# Side-chain swaps in a nanobody against HicA

The site on the mRNA interferase HicA, from unclassified Breznakia, posed a problem of mixed chemistry. Its helix and strands placed greasy and aromatic side chains among arginines and other polar groups, so a binder had to cover the former without stranding the latter.

Target sequence: MPYTPGEMMRLLNRNGFTCIRVRGSHYRFYNKSSKRSVTVPNHSKDLKKGTEHQILKDAGLLHLKK

Starting nanobody (VHH): EVQLVESGGGLVQAGGSLRLSCAASGSPGSSFAQRWYRQAPGKQRELVASIYLAGGTEYVDSVKGRFTISRDNAENTLYLQMNSLKPEDTAVYYCWDFPNVGGGRGYWGQGTQVTVSS

In silico complex, binder last:
Amino acid sequence: MPYTPGEMMRLLNRNGFTCIRVRGSHYRFYNKSSKRSVTVPNHSKDLKKGTEHQILKDAGLLHLKK
Amino acid sequence: EVQLVESGGGLVQAGGSLRLSCAASGSPGSSFAQRWYRQAPGKQRELVASIYLAGGTEYVDSVKGRFTISRDNAENTLYLQMNSLKPEDTAVYYCWDFPNVGGGRGYWGQGTQVTVSS
């Protein structure tokens, strides 16, 4: 089952990312240590699998994909 | 689940100050984003100020230098300090909160009236 946008945001926060801004329904997260940025769309209950994968890849967290 | 209650609105003369409060009940914790919006009669609701989990803030141009958004995480309370108030600031002010816990959604307060007289 893919992560919901809320679950993804909490996962990012536990892994060193913090929310730095919101534009519309897009939440921007940044990790100061890795200097990575990702955006989590909050349009629907579940993230699409492709979107979930890309967020985890860009965050350097693909090892947490289930 | 999360309930937001605004207070601190009222009638004030132009040039005056008010501090709005938004108390959150329900889940303790930090918020990904918190905001103040306002809606004047006959107009669409507009964003006034945002504060993000990282601590960054943003303001609509018309309130920059006059309004300050802040929060007290120990009290689960969001504030809007409004200085140098103008008649065009008259509106119902709403807080909005997207908590780190809860259902993964933003919550709205019911609003507090601010009226600025000349």

All structures and outcomes described here were computed, and remain plausible predictions untested by experiment. Residues are numbered sequentially along each chain, without an antibody scheme. Every swap was made in the binder, starting from the best design so far (the template), and was carried forward only where stated.

## Ala54 to Pro

With Ala54 swapped to Pro, the nanobody was predicted to bind far worse, and no reliable pose emerged. In CDR2, Ala54 had packed against target Thr18 and Ile20 and shared a backbone hydrogen bond with Cys19. Proline lacks an amide hydrogen, which probably prevented that pairing.

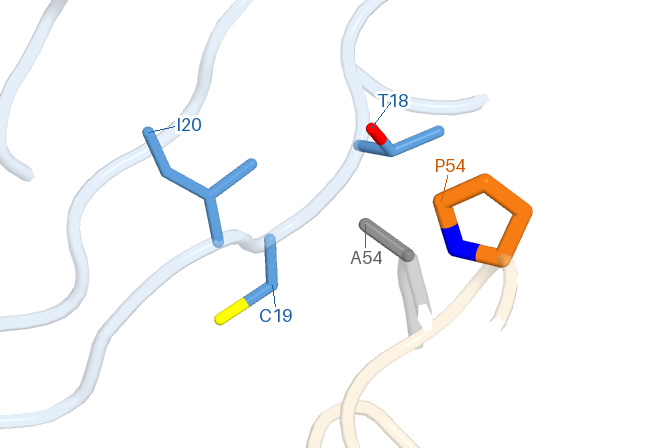
Ala54 to Pro, with the old side chain gray, the new one orange, and target Thr18, Cys19 and Ile20 blue. These views use one predicted model apiece and draw its polar contacts as dashes; the text counts only contacts that most of the models share.

## Phe98 to His

Against the template, Phe98 to His gave far better predicted binding and was kept. This CDR3 ring still rested on target Met9 and Tyr27, but now also hydrogen-bonded to Tyr27, which binder Phe32 reached as well. A polar ring seemingly suited the tyrosine better.

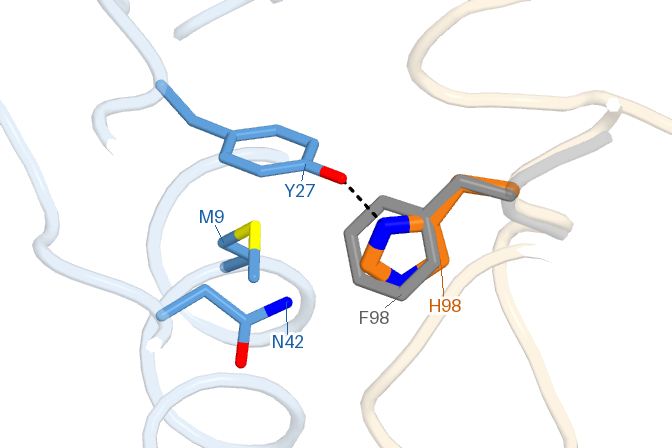
Phe98 to His, with target Met9, Tyr27 and Asn42.

## Tyr52 to Arg

In terms of modelled binding, Tyr52 to Arg was a large step backward, leaving no dependable pose. The CDR2 tyrosine had covered target Ile20, Arg21 and Val22. Removing its ring and adding positive charge near target arginines may both have hurt.

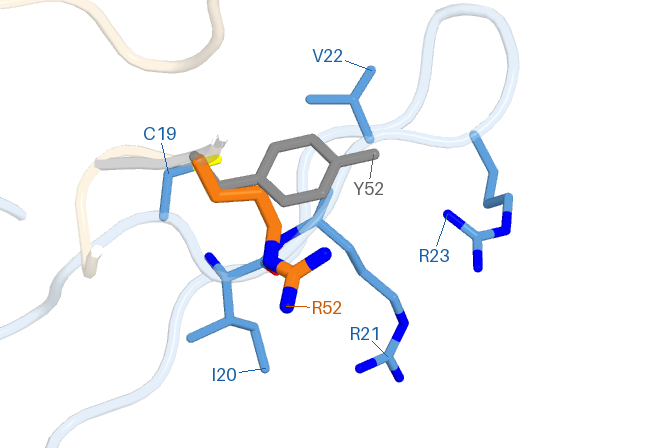
Tyr52 to Arg, laid onto the earlier pose, with target Cys19 through Arg23.

## Tyr52 to Phe, Leu53 to Met, Ala54 to Pro

With these three swaps, the nanobody was expected to bind far worse. Phe52 preserved the ring's packing, but positions 53 and 54 both lost their backbone bonds to target Cys19. Proline, already harmful alone, was a plausible cause, although the swaps were not separated here.

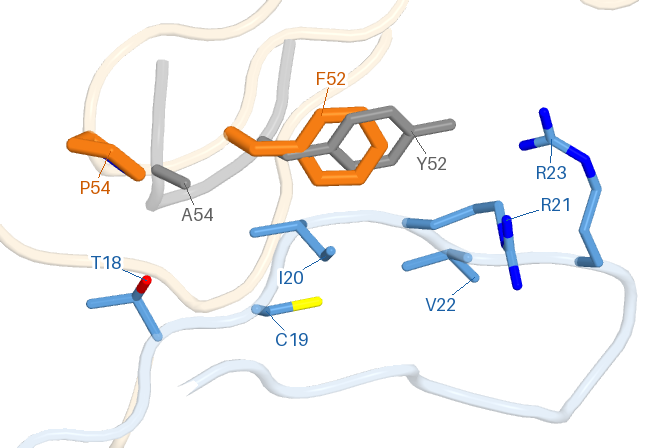
Tyr52 to Phe and Ala54 to Pro, with target Thr18 through Arg23.

## Ala54 to Gly

Compared with the template, Ala54 to Gly gave worse predicted binding. Glycine kept the backbone bond to target Cys19 but lost a hydrogen bond to Thr18 and the packing on Thr18 and Ile20. The missing methyl and a looser backbone may explain the cost.

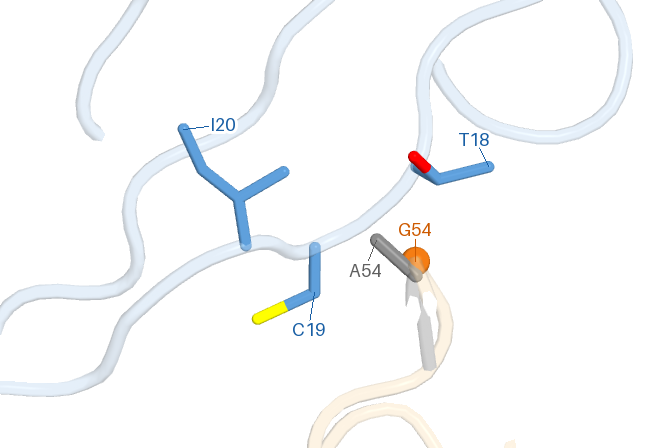
Ala54 to Gly, with target Thr18, Cys19 and Ile20.

## Phe32 to Asn

For computed binding, Phe32 to Asn was a large loss, and the complex could not be placed with confidence. The CDR1 ring had lain against target Met9, Arg10, Cys19, Tyr27 and Phe29, bridging helix and strands. A small amide presumably could not fill this mostly hydrophobic patch.

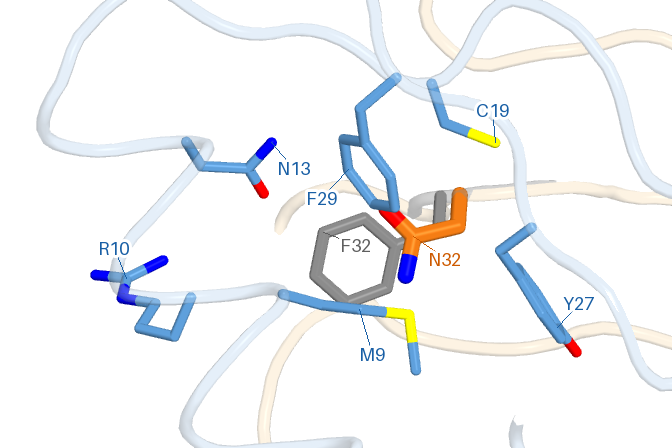
Phe32 to Asn, with target Met9, Arg10, Cys19, Tyr27 and Phe29.

## Gly104 to Asn

When Gly104 was swapped to Asn, the nanobody was predicted to bind better and became the template. This CDR3 position had offered only a backbone hydrogen bond to target Asn42. Asparagine retained it, packed against target Pro5 and bonded to the backbone of Gly6 and Lys45, apparently extending the interface.

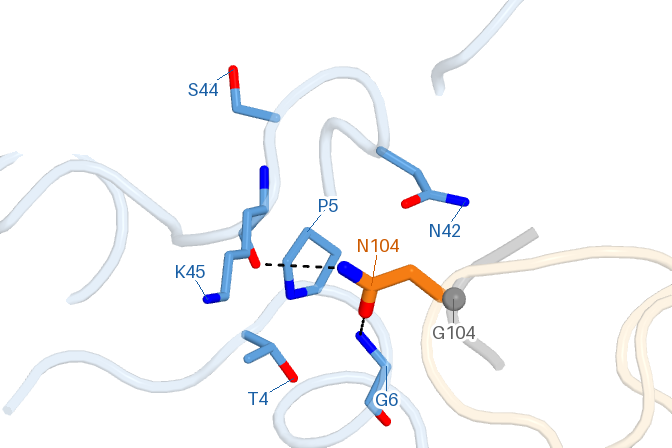
Gly104 to Asn, with target Pro5, Gly6, Asn42 and Lys45.

## Tyr52 to Val, Glu58 to Leu, Asn100 to Leu

Relative to the template, this combination gave far worse modelled binding. Val52 no longer reached target Val22, Leu58 gave up the salt bridge to target Arg23, and Leu100 lost the hydrogen bond to target Asn13. Binder Leu53 also lost its backbone pairing, so no single swap could be blamed.

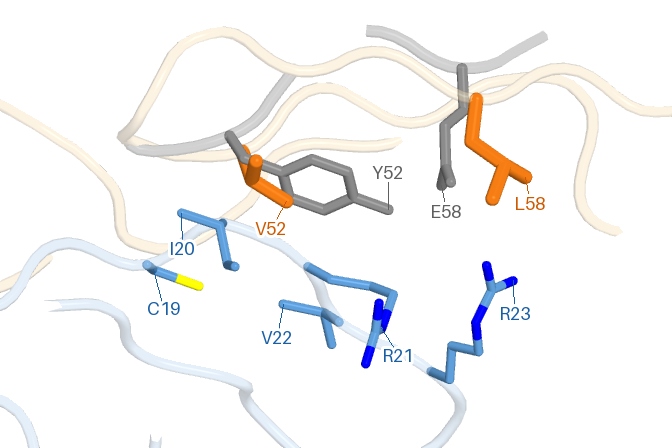
Tyr52 to Val and Glu58 to Leu, with target Cys19 through Arg23.

## Phe32 to Ile, His98 to Phe, Asn104 to Gly

In predicted binding, these swaps together were a large step backward and yielded no trustworthy pose. They undid both earlier gains and replaced the broad ring at position 32 with a smaller, branched side chain. Any of them could have contributed.

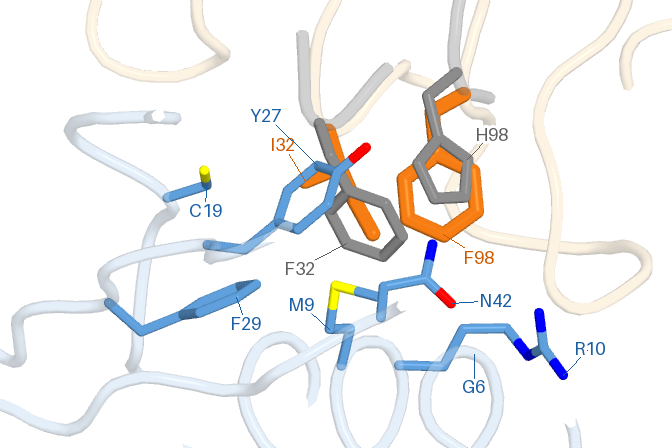
Phe32 to Ile and His98 to Phe, with target Met9, Cys19, Tyr27 and Phe29.

## Leu53 to Gln, Ala54 to Gly, Gly103 to Pro

With these swaps, the nanobody was expected to bind better, and all three were kept. Gln53 preserved the backbone pairing with target Cys19, packed on Thr18, and added hydrogen bonds to Asn13 and the Cys19 backbone. Pro103 made no lasting contact but may have stiffened CDR3, where Asn104 exchanged some contacts for packing on target Gly6 and a side-chain bond to Asn42. Binder His98 lost contact with target Met9. Since Gly54 alone had been harmful, one or both companions probably compensated.

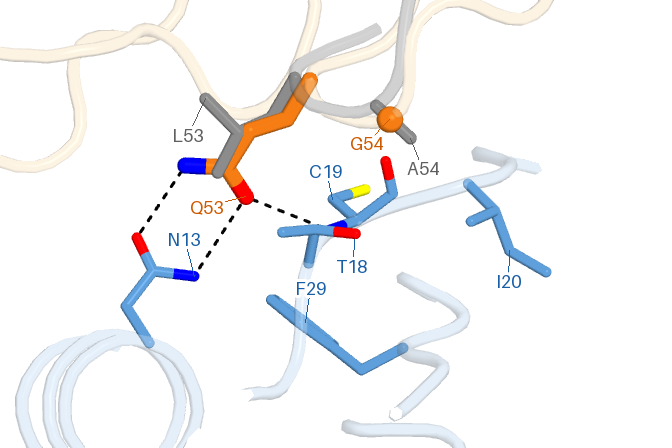
Leu53 to Gln and Ala54 to Gly, with target Asn13, Thr18, Cys19 and Ile20.

## Gln53 to Asn, Gly54 to Tyr, Asn100 to His

Against the new template, this set gave far worse computed binding. Asn53 matched glutamine's contacts and Tyr54 added packing on target Ile20, while His100 lost the hydrogen bond to target Asn13. That loss may have mattered, but the contacts did not clearly explain so large a drop.

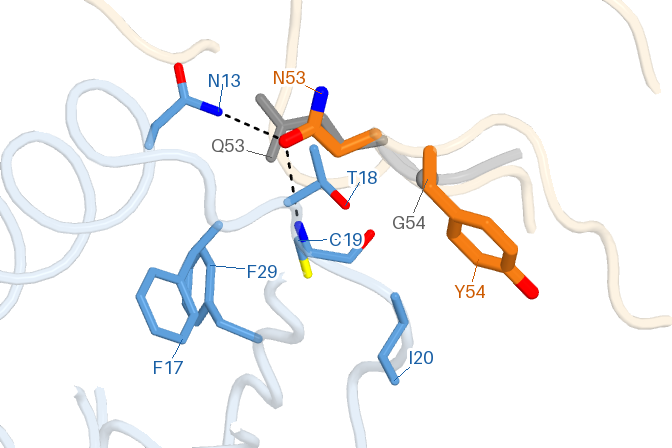
Gln53 to Asn and Gly54 to Tyr, with target Asn13, Thr18, Cys19 and Ile20.

## Arg35 to Val, Gln53 to Leu, Asn104 to Ile

In terms of predicted binding, these swaps were a major setback, with no credible pose. Arg35 had packed against target Val22 and hydrogen-bonded to its backbone. All three replacements removed hydrogen-bonding side chains, a likely cost that could not be apportioned among them.

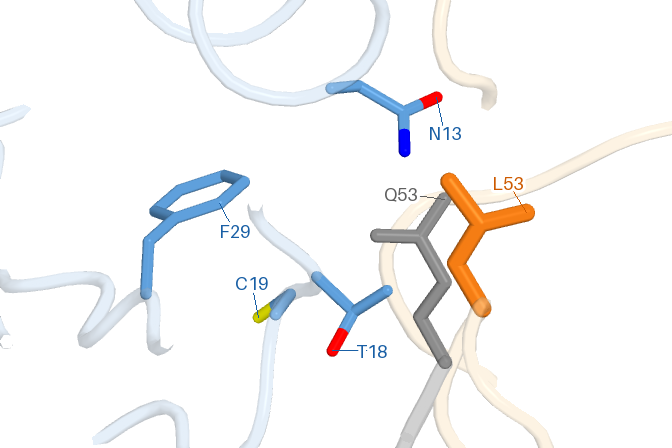
Gln53 to Leu, with target Asn13, Thr18, Cys19 and Phe29.

## Phe32 to Tyr

With Phe32 swapped to Tyr, the nanobody was predicted to bind about equally well, and the template stood. The ring kept its contacts with target Met9, Cys19, Tyr27 and Phe29. An added hydrogen bond to the target Arg10 backbone brought no evident benefit, suggesting that ring packing mattered most.

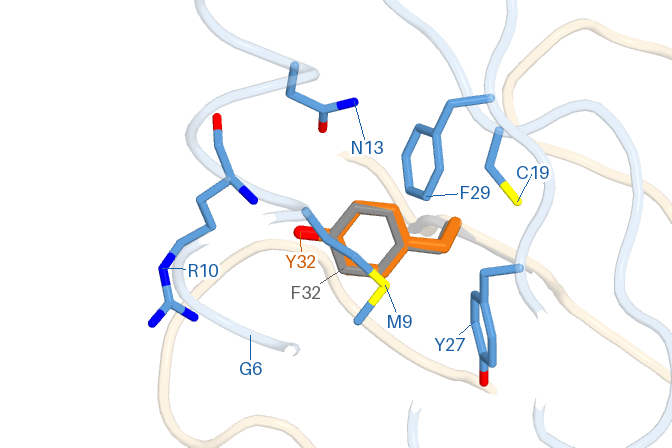
Phe32 to Tyr, with target Met9, Arg10, Cys19, Tyr27 and Phe29.

## Tyr52 to Leu, Gln53 to Leu, His98 to Trp

Compared with the template, these swaps gave far worse modelled binding and no reliable pose. Position 52 lost its ring, position 53 lost its amide, and tryptophan may have been too bulky beside target Tyr27. Their separate effects remained unknown.

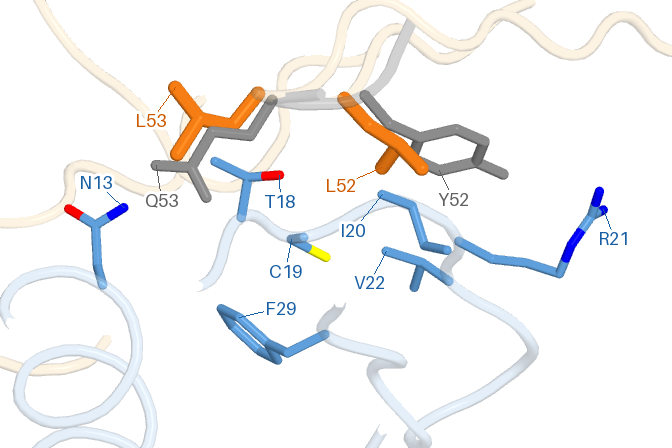
Tyr52 to Leu and Gln53 to Leu, with target Asn13 and Thr18 through Val22.

## Glu58 to Met

For predicted binding, Glu58 to Met was neither a clear gain nor a loss, and was not kept. Methionine gave up the salt bridge to target Arg23 and only grazed Arg21. The bridge therefore seemed to contribute little, perhaps because water competed for both charges.

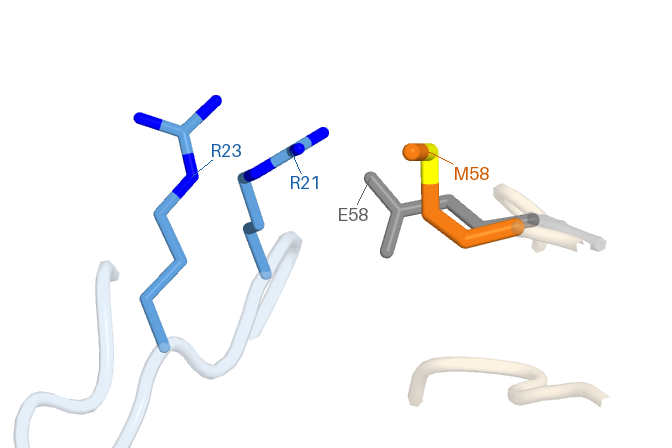
Glu58 to Met, with target Arg21 and Arg23.

## Gly54 to Arg

When Gly54 was swapped to Arg, the nanobody was expected to bind about as well, and glycine stayed. Arginine kept the backbone bond to target Cys19 and reached Ile20, Tyr30 and Lys32. Repulsion from that lysine may have offset the added packing.

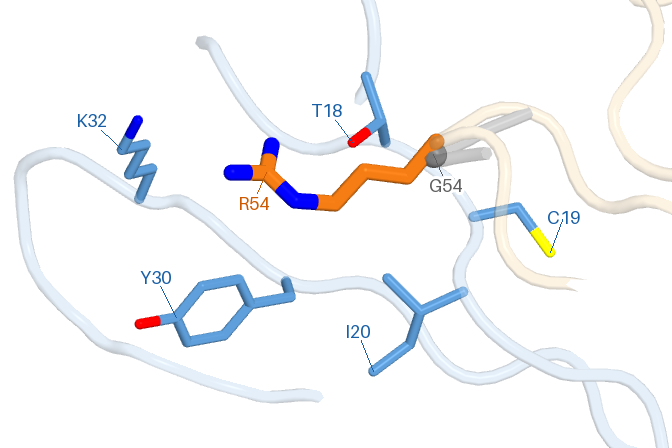
Gly54 to Arg, with target Cys19, Ile20, Tyr30 and Lys32.

## His98 to Phe

Relative to the template, His98 to Phe gave worse computed binding. Phenylalanine regained packing on target Met9 but lost the hydrogen bond to Tyr27, and binder Arg35 stopped packing against target Val22. This reversal supported the inference that histidine's polarity was useful.

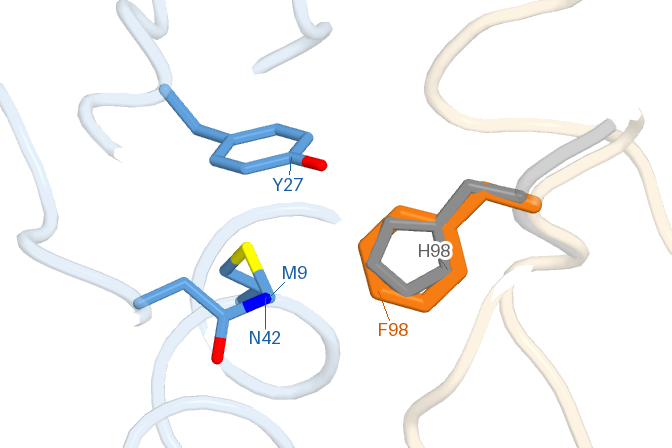
His98 to Phe, with target Met9, Tyr27 and Asn42.

## Gly54 to Asp

In terms of modelled binding, Gly54 to Asp was roughly neutral, and the template was unchanged. Aspartate maintained the backbone bond to target Cys19 and packed against Ile20. With either charge tolerated, the backbone appeared to matter more here than the side chain.

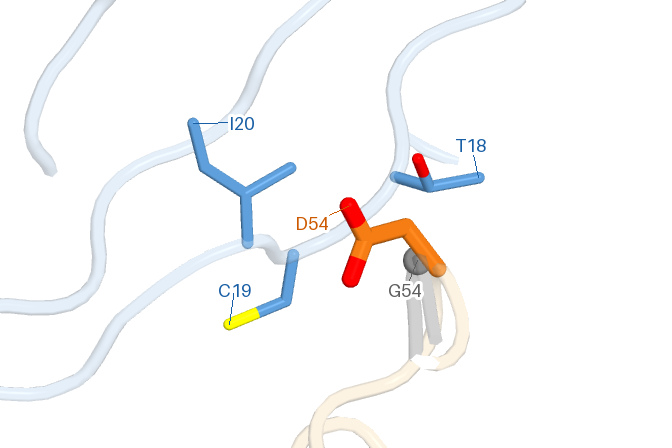
Gly54 to Asp, with target Thr18, Cys19 and Ile20.

## The resulting design and the site's preferences

The best design carried Leu53 to Gln, Ala54 to Gly, Phe98 to His, Gly103 to Pro and Gly104 to Asn. It was predicted to bind far better than the starting nanobody, through a confidently modelled interface.

Final sequence: EVQLVESGGGLVQAGGSLRLSCAASGSPGSSFAQRWYRQAPGKQRELVASIYQGGGTEYVDSVKGRFTISRDNAENTLYLQMNSLKPEDTAVYYCWDHPNVGPNRGYWGQGTQVTVSS

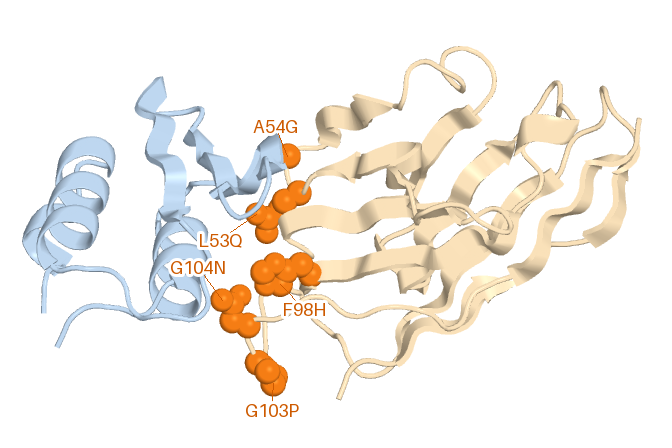
The final complex, with the target pale blue, the binder pale orange, and side chains that differ from the start as orange spheres.

The predictions favored two aromatic anchors on the binder: Phe or Tyr at position 32 against target Met9, Cys19, Tyr27 and Phe29, and Tyr52 across target Ile20 to Val22. Around them they favored polar side chains, most clearly His98 for target Tyr27 and Asn104 near target Asn42. Binder Arg35, Gln53 and Asn100 also made hydrogen bonds, but were tested only in combinations.

Backbone pairing of binder positions 53 and 54 with target Cys19 appeared worth preserving, while position 54 tolerated either charge and position 58 could spare its salt bridge. The predictions argued against proline at 54, non-aromatic residues at 32 or 52, and replacing several hydrogen-bonding side chains with greasy ones at once.